# Shaping a nanobody against a Nitrospirota outer membrane lipoprotein

Target, an outer membrane lipoprotein from Nitrospirota: MEMKKSTWRKGVILSILALLLTSPLMAEENPYDKAVRAYMKKDFRTAVKYLKEYVAQKPDAQAYYLLGYALYKQKRHAESAKYFEEAYILDPNISPVITK

Starting nanobody, numbered sequentially rather than by an antibody scheme: EVQLVESGGGQVETGGSLRLSCQASGSLSSLDTLAWFRQRPGKEREFVATILVAIGFLTYGSSVKGRFTISRDNAKSTVYLQMNSLKPEDTAVYYCYADRGRGESWGQGTQVTVSS

Folding the sequences together gives this model.
């Protein structure tokens, strides 16, 4: 069973190498996704770290809002208020969509 | 201990839609977090969508944003995941998740298969 692979090794080796060369950029998880997972685990320090990394690349009202909450949970209220204001500046209608 | 039961999985063609449901054994509003995770073939379980109940905040994993919608019905103690514009990459076992602050609970999972 495992020995049958020897008859196909030439084509398989080339295919594997090509896949490895084309995949590296997709391996790294988005900082936003890391931050949300950290927040869900109550790891607010890690959530703040990744949210700051995310918004440095891309201003995002929802990310600023979550960053404000993560800082609030750490009792960093002045910083929290700053990021809530950044969220409002980007989207004056921002408020959590309250799902029923 | 909250019990979670998923339903609504199945097979669908690329571009199609499915709606997953998760019924919880208790009140949703007493929970800290409600979420959907998925485990794609050969991959680790990954975040899909969440409701952070205490702050009324909902958000999505970057790979599904704009296509999936999480929602809930408190009267039915049910969480939903509306999945639109499905792709083969969305093929996975989808898990309902809840955390009440004292422990997390997982559903049994429901298979979603998106064919080309």
């Amino acid at each position: 069973m495992e020995m049958k692979k020897s008859t196909w090794r030439k084509g398989v080796i080339l295919s594997i190498l090509a896949l490895l060369l084309t995949s590296p950029l997709m391996a790294e998880e988005n900082p936003y996704d890391k931050a949300v997972r950290a927040y869900m685990k109550k790891d607010f320090r890690t959530a703040v770290k990744y949210l700051k990394e995310y918004v440095a690349q891309k201003p995002d009202a929802q990310a600023y809002y979550l960053l404000g909450y993560a800082l609030y949970k750490q009792k960093r209220h002045a910083e929290s208020a700053k990021y809530f204001e950044e969220a409002y500046i980007l989207d004056p209608n921002i408020s959590p969509v309250i799902t029923k | 201990e909250v019990q979670l039961v998923e339903s609504g999985g199945g097979q669908v063609e690329t571009g199609g839609s499915l709606r997953l449901s998760c019924q919880a054994s208790g009140s949703l509003s007493s929970l800290d977090t409600l979420a959907w995770f998925r485990q794609r073939p050969g991959k680790e379980r990954e975040f899909v969508a969440t409701i952070l109940v205490a702050i009324g905040f909902l958000t999505y994993g970057s790979s599904v944003k704009g296509r999936f919608t999480i929602s809930r019905d408190n009267a039915k103690s049910t969480v939903y995941l509306q999945m639109n514009s499905l792709k083969p990459e969305d093929t996975a076992v989808y898990y309902c998740y809840a955390d009440r602050g004292r422990g997390e609970s997982w559903g049994q999972g429901t298979q979603v298969t998106v064919s080309s």

Nothing here is measured experimentally; all structures and binding effects are computational predictions.

## 1. Positions 59 and 99

Grafting p.Thr59His and p.Asp99Ile onto the starting nanobody, our parent sequence, loosens its predicted grip. His59 still lies against target Tyr32 and Val36, but hydrogen-bonds to target Asp33 instead of Tyr32. Ile99 touches target Lys41 and, being uncharged, gives up the salt bridge to target Lys42. Binder Leu58 also loses its hydrogen bond to the backbone-level contact at target Gln62. These losses may outweigh the gains, and the parent stays.

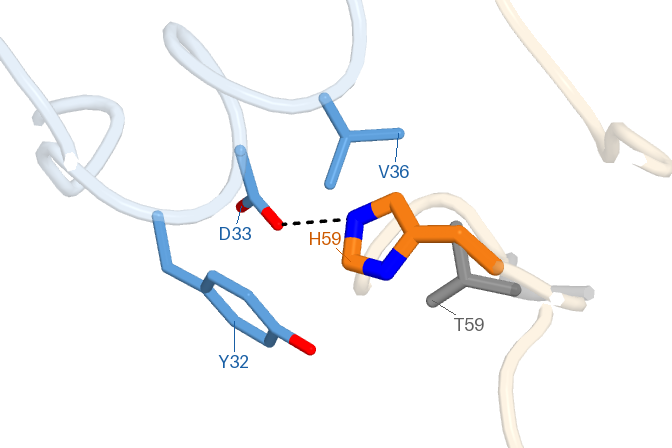
p.Thr59His beside target Tyr32, Asp33 and Val36, with the old side chain gray, the new one orange and target residues blue. Only one of the repeated predictions is pictured each time, with dashes for its possible hydrogen bonds; the description keeps to bonds found in a majority of the models.

## 2. Positions 50, 57, 58 and 104

Compared with the parent sequence, the candidate with p.Thr50Asn, p.Phe57Tyr, p.Leu58Ala and p.Glu104Asp is predicted to be far worse. It docks differently. Binder residue 50 leaves target Met40, residue 57 abandons target Gln62, Tyr65 and Leu66 for Phe84, and residue 58 disengages. A new salt bridge from Asp104 to target Arg9 apparently cannot compensate, so the parent is kept.

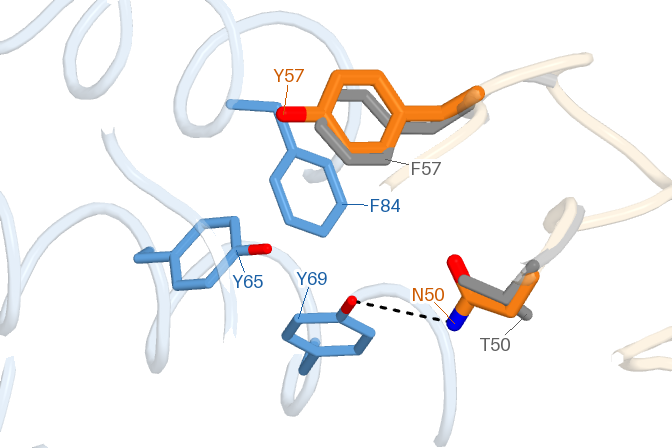
p.Phe57Tyr and p.Thr50Asn with target Tyr65, Tyr69 and Phe84, the parent overlaid on the new pose.

## 3. Positions 50, 55, 57 and 97

The binder bearing p.Thr50Met, p.Ile55Trp, p.Phe57Val and p.Tyr97Val badly underperforms the parent sequence in prediction and is dropped. No reliable complex emerges. In the parent, binder Thr50 and Tyr97 meet target Met40, while Ile55 rests on target Tyr39 and Tyr69. Shrinking two aromatic residues may leave gaps, but four simultaneous changes hide the cause.

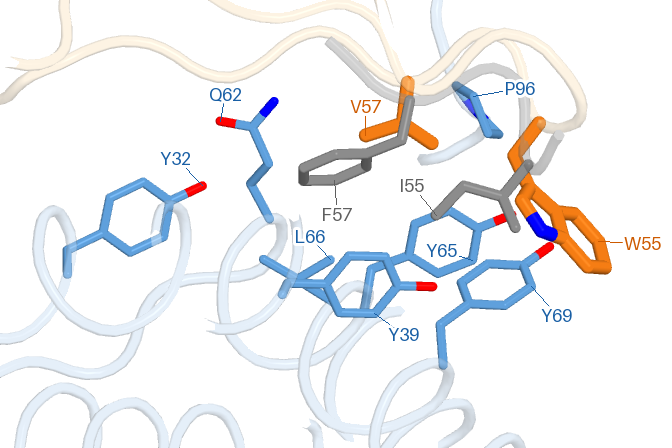
p.Ile55Trp and p.Phe57Val on the parent's pose, near target Tyr39, Tyr65, Leu66 and Tyr69.

## 4. Positions 50 and 97

With p.Thr50Ile and p.Tyr97Ser, the binder's predicted affinity falls steeply. Ile50 still reaches target Met40, but little Ser97 makes no lasting contact. The pose shifts, taking binder Phe47 off target Arg37 and Met40, and Ile55 off target Tyr39. Methionine packs well against aromatic rings, so losing that cover plausibly matters. The parent stands.

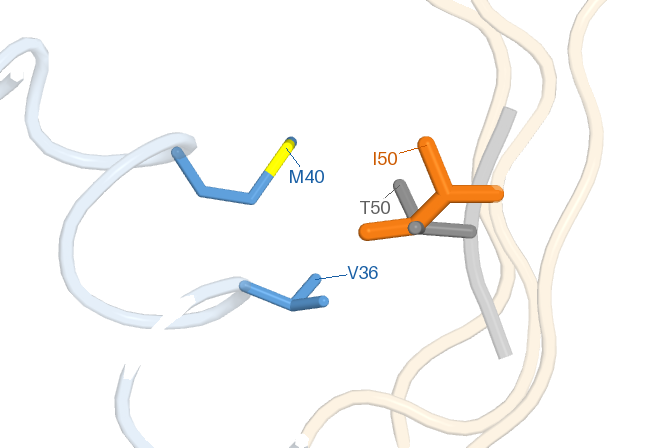
p.Thr50Ile next to target Val36 and Met40.

## 5. Positions 51, 55, 57 and 97

Relative to the parent sequence, p.Ile51Val, p.Ile55Met, p.Phe57Ala and p.Tyr97Leu greatly weaken the predicted association. The candidate has no dependable placement and is discarded. Binder Ile51 has no steady contact to lose, whereas Ala57 and Leu97 remove rings that cover target Leu66 and Met40, respectively, making them likelier suspects.

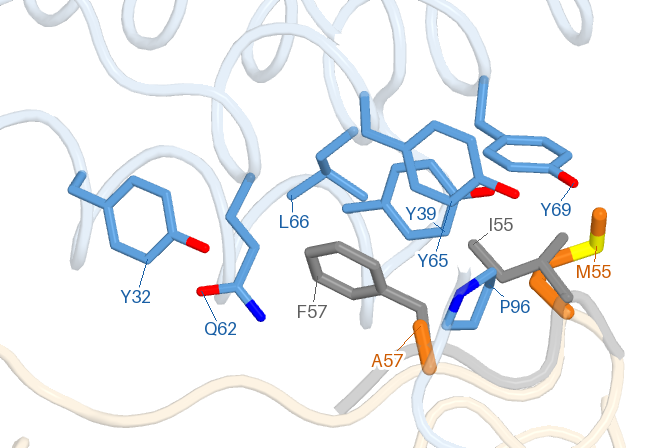
p.Phe57Ala and p.Ile55Met on the parent's pose, near target Tyr39, Tyr65, Leu66 and Tyr69.

## 6. Positions 57 and 104

Grafting p.Phe57Ser and p.Glu104Gln onto the parent sequence severely loosens its modelled grip, leaving the pose unresolved. Binder Glu104 does not engage the target in the parent, so suspicion falls on position 57: a small polar serine can hardly fill the space a phenyl ring occupies against target Gln62, Tyr65 and Leu66. Neither replacement is kept.

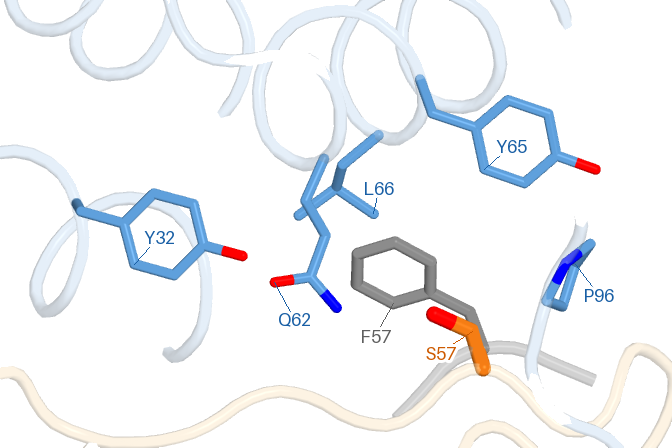
p.Phe57Ser on the parent's pose, facing target Gln62, Tyr65 and Leu66.

## 7. Positions 52, 55, 58 and 59

For p.Leu52His, p.Ile55Lys, p.Leu58Tyr and p.Thr59Trp, the computed verdict is much worse than the parent sequence, which remains. No trustworthy pose is found. Polar and charged groups replace the binder's two aliphatic contacts with target Tyr39, and a bulky indole replaces the threonine bonded to target Tyr32. Either change could disrupt the fit.

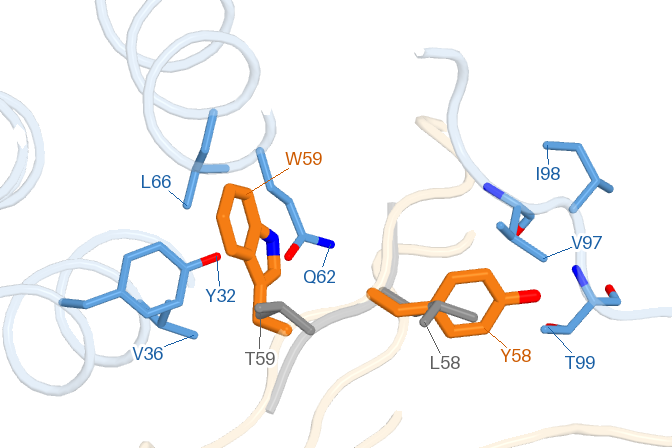
p.Thr59Trp and p.Leu58Tyr on the parent's pose, near target Tyr32, Val36 and Gln62.

## 8. Positions 50, 52, 55 and 56

The binder bearing p.Thr50Arg, p.Leu52Val, p.Ile55Phe and p.Gly56Pro is predicted to fall far short of the parent sequence. It fails to dock convincingly and is set aside. Arg50 would bring charge to hydrophobic target Met40. Binder Gly56 only grazes target Val97, but proline there restricts the backbone and might distort the CDR2 loop.

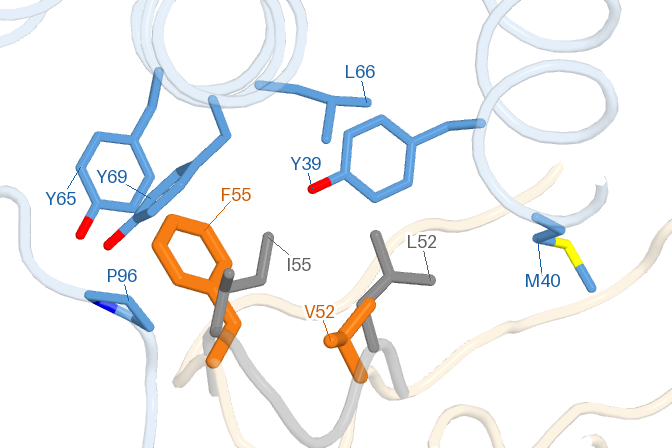
p.Ile55Phe and p.Leu52Val on the parent's pose, near target Tyr39, Met40 and Tyr69.

## 9. Positions 35, 57, 58 and 104

When the binder takes p.Ala35Phe, p.Phe57Ser, p.Leu58Gln and p.Glu104Tyr, its predicted affinity drops sharply. Its placement is uncertain, and the parent is retained. Ser57 again removes the ring from target Tyr65 and Leu66. Binder Ala35 only brushes target Met40, but that need not mean there is room for phenylalanine.

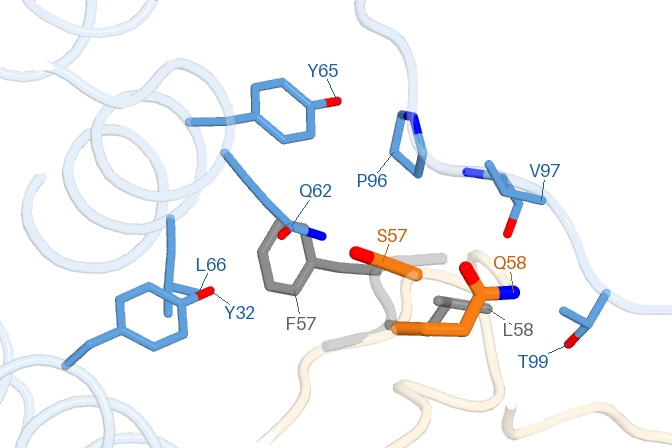
p.Phe57Ser and p.Leu58Gln on the parent's pose, near target Gln62, Tyr65 and Leu66.

## 10. Positions 51, 55, 58 and 99

Relative to the parent sequence, p.Ile51Val, p.Ile55Thr, p.Leu58Phe and p.Asp99Glu weaken the computed association drastically. No credible complex results, so none is adopted. Glu99 keeps the charge that pairs with target Lys42, and Phe58 keeps the backbone groups available for bonding to target Gln62. The parent's contacts do not single out a cause.

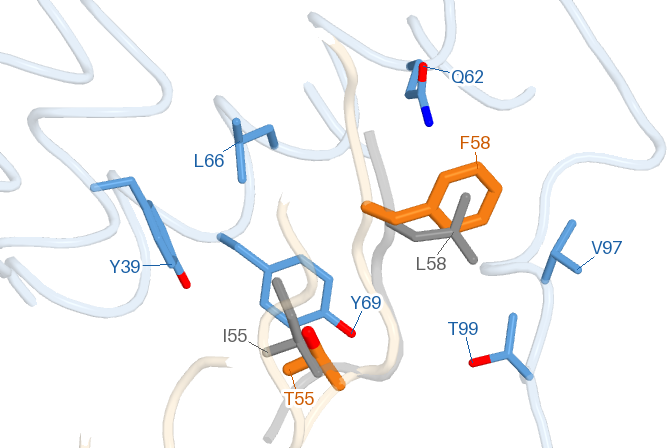
p.Ile55Thr and p.Leu58Phe on the parent's pose, near target Tyr39, Gln62 and Tyr69.

## 11. Positions 51 and 57

Grafting p.Ile51Val and p.Phe57Tyr onto the parent sequence loosens its predicted grip. Binder residue 51 stays out of contact. Tyr57 preserves the packing against target Gln62, Tyr65 and Leu66, and adds hydrogen bonds to target Tyr32 and the Gln62 backbone. The contacts do not explain the decline; burying a hydroxyl may cost more than its bonds repay, or Val51 may support the loop less well. The parent stays.

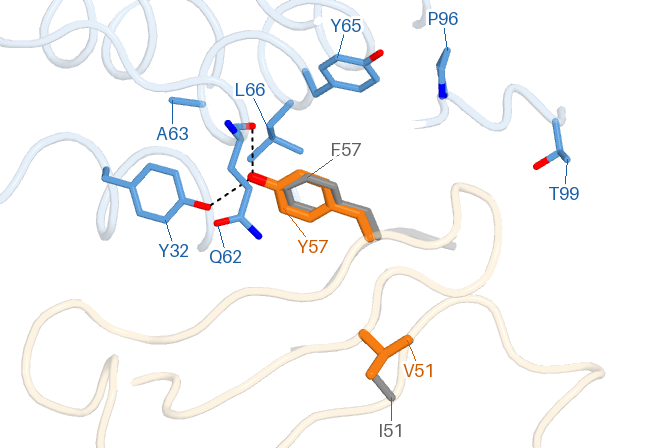
p.Phe57Tyr and p.Ile51Val with target Tyr32, Gln62, Tyr65 and Leu66.

## 12. Positions 50 and 55

Set against the parent sequence, p.Thr50Lys with p.Ile55Tyr gives a far poorer prediction and is not retained. No pose can be relied on. Lys50, like arginine earlier, would put charge against target Met40, while Tyr55 may crowd target Tyr39 and Tyr69.

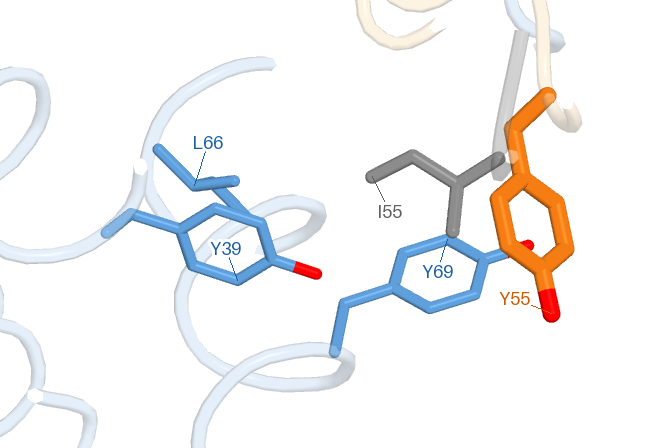
p.Ile55Tyr on the parent's pose, beside target Tyr39, Leu66 and Tyr69.

## 13. Positions 51, 52, 58 and 97

The binder bearing p.Ile51Asp, p.Leu52Val, p.Leu58Phe and p.Tyr97Arg is computed to trail the parent sequence by a wide margin. It has no well-defined pose and is dropped. Val52 shortens the reach toward target Tyr39, and Arg97 removes a ring from target Met40. Asp51 may also unsettle the fold, since this position usually points inward.

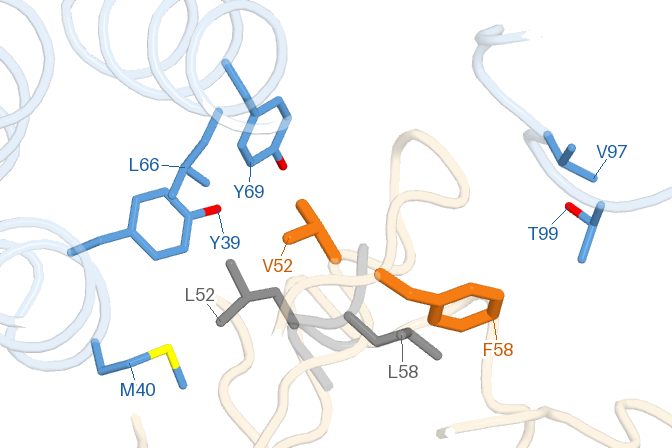
p.Leu52Val and p.Leu58Phe with target Tyr39, Met40, Tyr69 and Val97.

## 14. Positions 52, 56, 57 and 58

Through p.Leu52Pro, p.Gly56Leu, p.Phe57Asp and p.Leu58Phe, the binder's expected affinity falls heavily. No convincing arrangement is found, and the parent continues. Asp57 offers a carboxylate where target Tyr65 and Leu66 meet a hydrophobic ring in the parent. Gaining proline and losing glycine could also reshape CDR2.

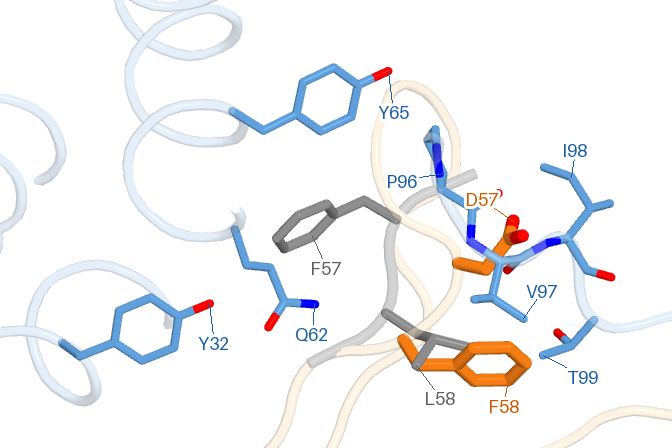
p.Phe57Asp and p.Leu58Phe on the parent's pose, near target Tyr32, Gln62 and Tyr65.

## 15. Positions 32, 50, 55 and 58

Relative to the parent sequence, p.Asp32Glu, p.Thr50Met, p.Ile55Ser and p.Leu58Thr greatly strengthen the predicted association. This candidate becomes the parent.

Long, flexible Met50 reaches target Tyr39 and Leu66 as well as Met40, plausibly filling a hydrophobic space that threonine cannot span. Ser55 trades packing on target Tyr39 and Tyr69 for a hydrogen bond to target Tyr65, and binder Leu52 picks up Tyr69. Glu32 forms its salt bridge with target Lys73 instead of Lys42, while Thr58 keeps the backbone hydrogen bond to target Gln62. Contacts with target Asn30, Val36 and Arg37 thin out.

No replacement earns the credit alone. Met50 also appears in candidate 3, so its context evidently matters.

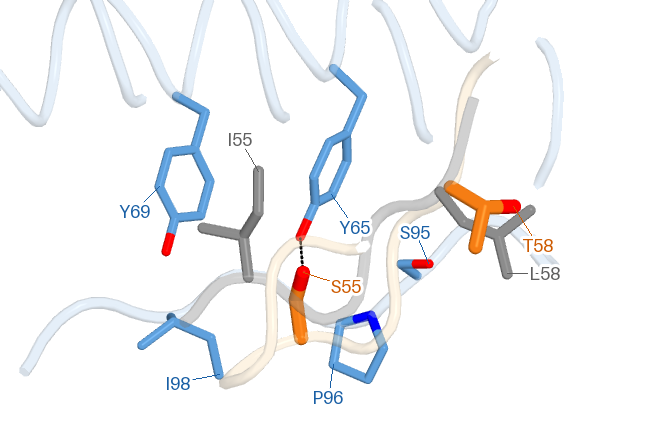
p.Ile55Ser and p.Leu58Thr with target Tyr65, Tyr69 and Pro96, the earlier binder overlaid on the new pose.

## 16. Positions 55 and 103

Grafting p.Ser55Thr and p.Gly103His onto the new parent sequence improves its predicted grip, and both are carried forward. Thr55 keeps the hydrogen bond to target Tyr65 and, with its extra methyl group, now also packs against target Pro96. Binder residue 103 makes no steady contact before or after. Threonine is thus the likelier contributor, although it does not rescue the different combination in candidate 10.

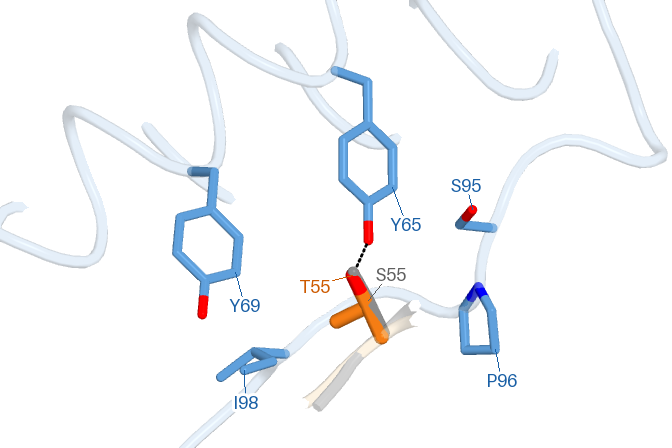
p.Ser55Thr near target Tyr65, Tyr69 and Pro96.

## 17. Positions 50 and 99

Compared with this updated parent sequence, p.Met50Glu with p.Asp99Lys is predicted to be much worse and is discarded. The complex is no longer placed reliably. Glu50 would bury charge where methionine lies against target Tyr39 and Leu66, and Lys99 would turn the attraction to target Lys42 into repulsion. Either could suffice.

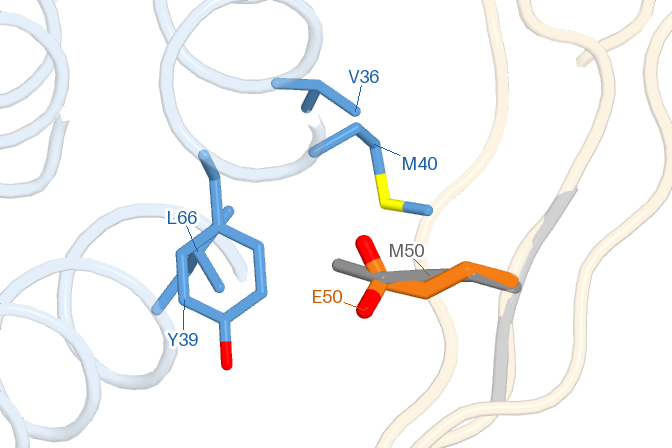
p.Met50Glu on the parent's pose, near target Val36, Tyr39, Met40 and Leu66.

## 18. Positions 35 and 57

The binder bearing p.Ala35Ile and p.Phe57Trp is predicted to underperform the parent sequence greatly, with no settled pose, and is not kept. The parent's Phe57 fits against target Gln62, Tyr65 and Leu66 and makes a backbone hydrogen bond to target Ser95. Tryptophan may be too large here, or Ile35 may crowd the surroundings of target Met40.

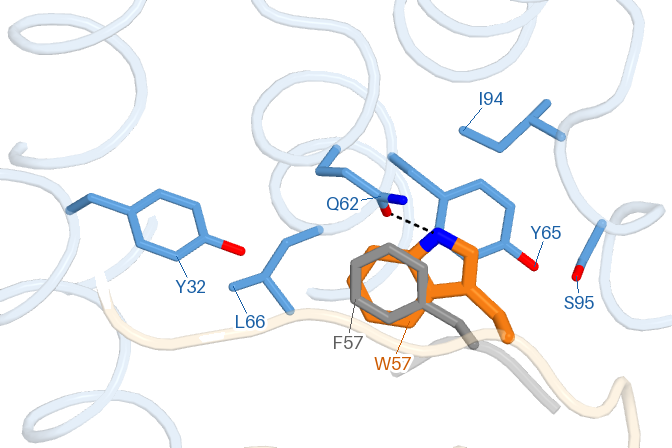
p.Phe57Trp near target Gln62, Tyr65, Leu66 and Ser95.

## What the predictions favor

The best design is candidate 16, predicted to bind far better than the start. It carries p.Asp32Glu, p.Thr50Met, p.Ile55Thr, p.Leu58Thr and p.Gly103His.

Final sequence: EVQLVESGGGQVETGGSLRLSCQASGSLSSLETLAWFRQRPGKEREFVAMILVATGFTTYGSSVKGRFTISRDNAKSTVYLQMNSLKPEDTAVYYCYADRGRHESWGQGTQVTVSS

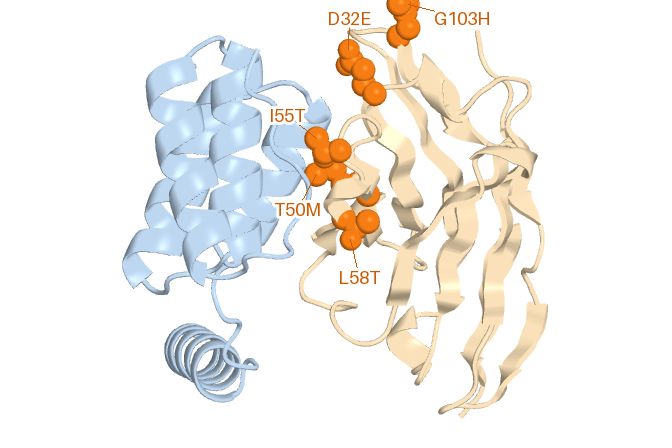
The final complex, with the target pale blue, the binder pale orange and side chains that differ from the start as orange spheres.

The predictions favor hydrophobic cover for the target's helices. Binder Thr33, Phe37, Phe47 and Tyr97 surround target Met40. Binder Met50 spans target Tyr39 and Leu66, Leu52 meets Tyr39 and Tyr69, and Phe57 lies against Gln62, Tyr65 and Leu66.

Around that core, they favor small hydroxyl-bearing residues and acids. Binder Thr55 bonds to target Tyr65 while touching Pro96, Thr59 bonds to target Tyr32, and Ser62 to target Asp33. Thr58 holds target Gln62 through a backbone hydrogen bond. Binder Glu32 and Asp99 pair with target Lys73 and Lys42, respectively.

The predictions discourage replacing binder Phe57, Tyr97, Leu52 or Asp99, placing charge at 50, adding bulk at 35, 55 or 58, and putting proline into CDR2. Because every candidate combines replacements, these preferences are inferences from combinations.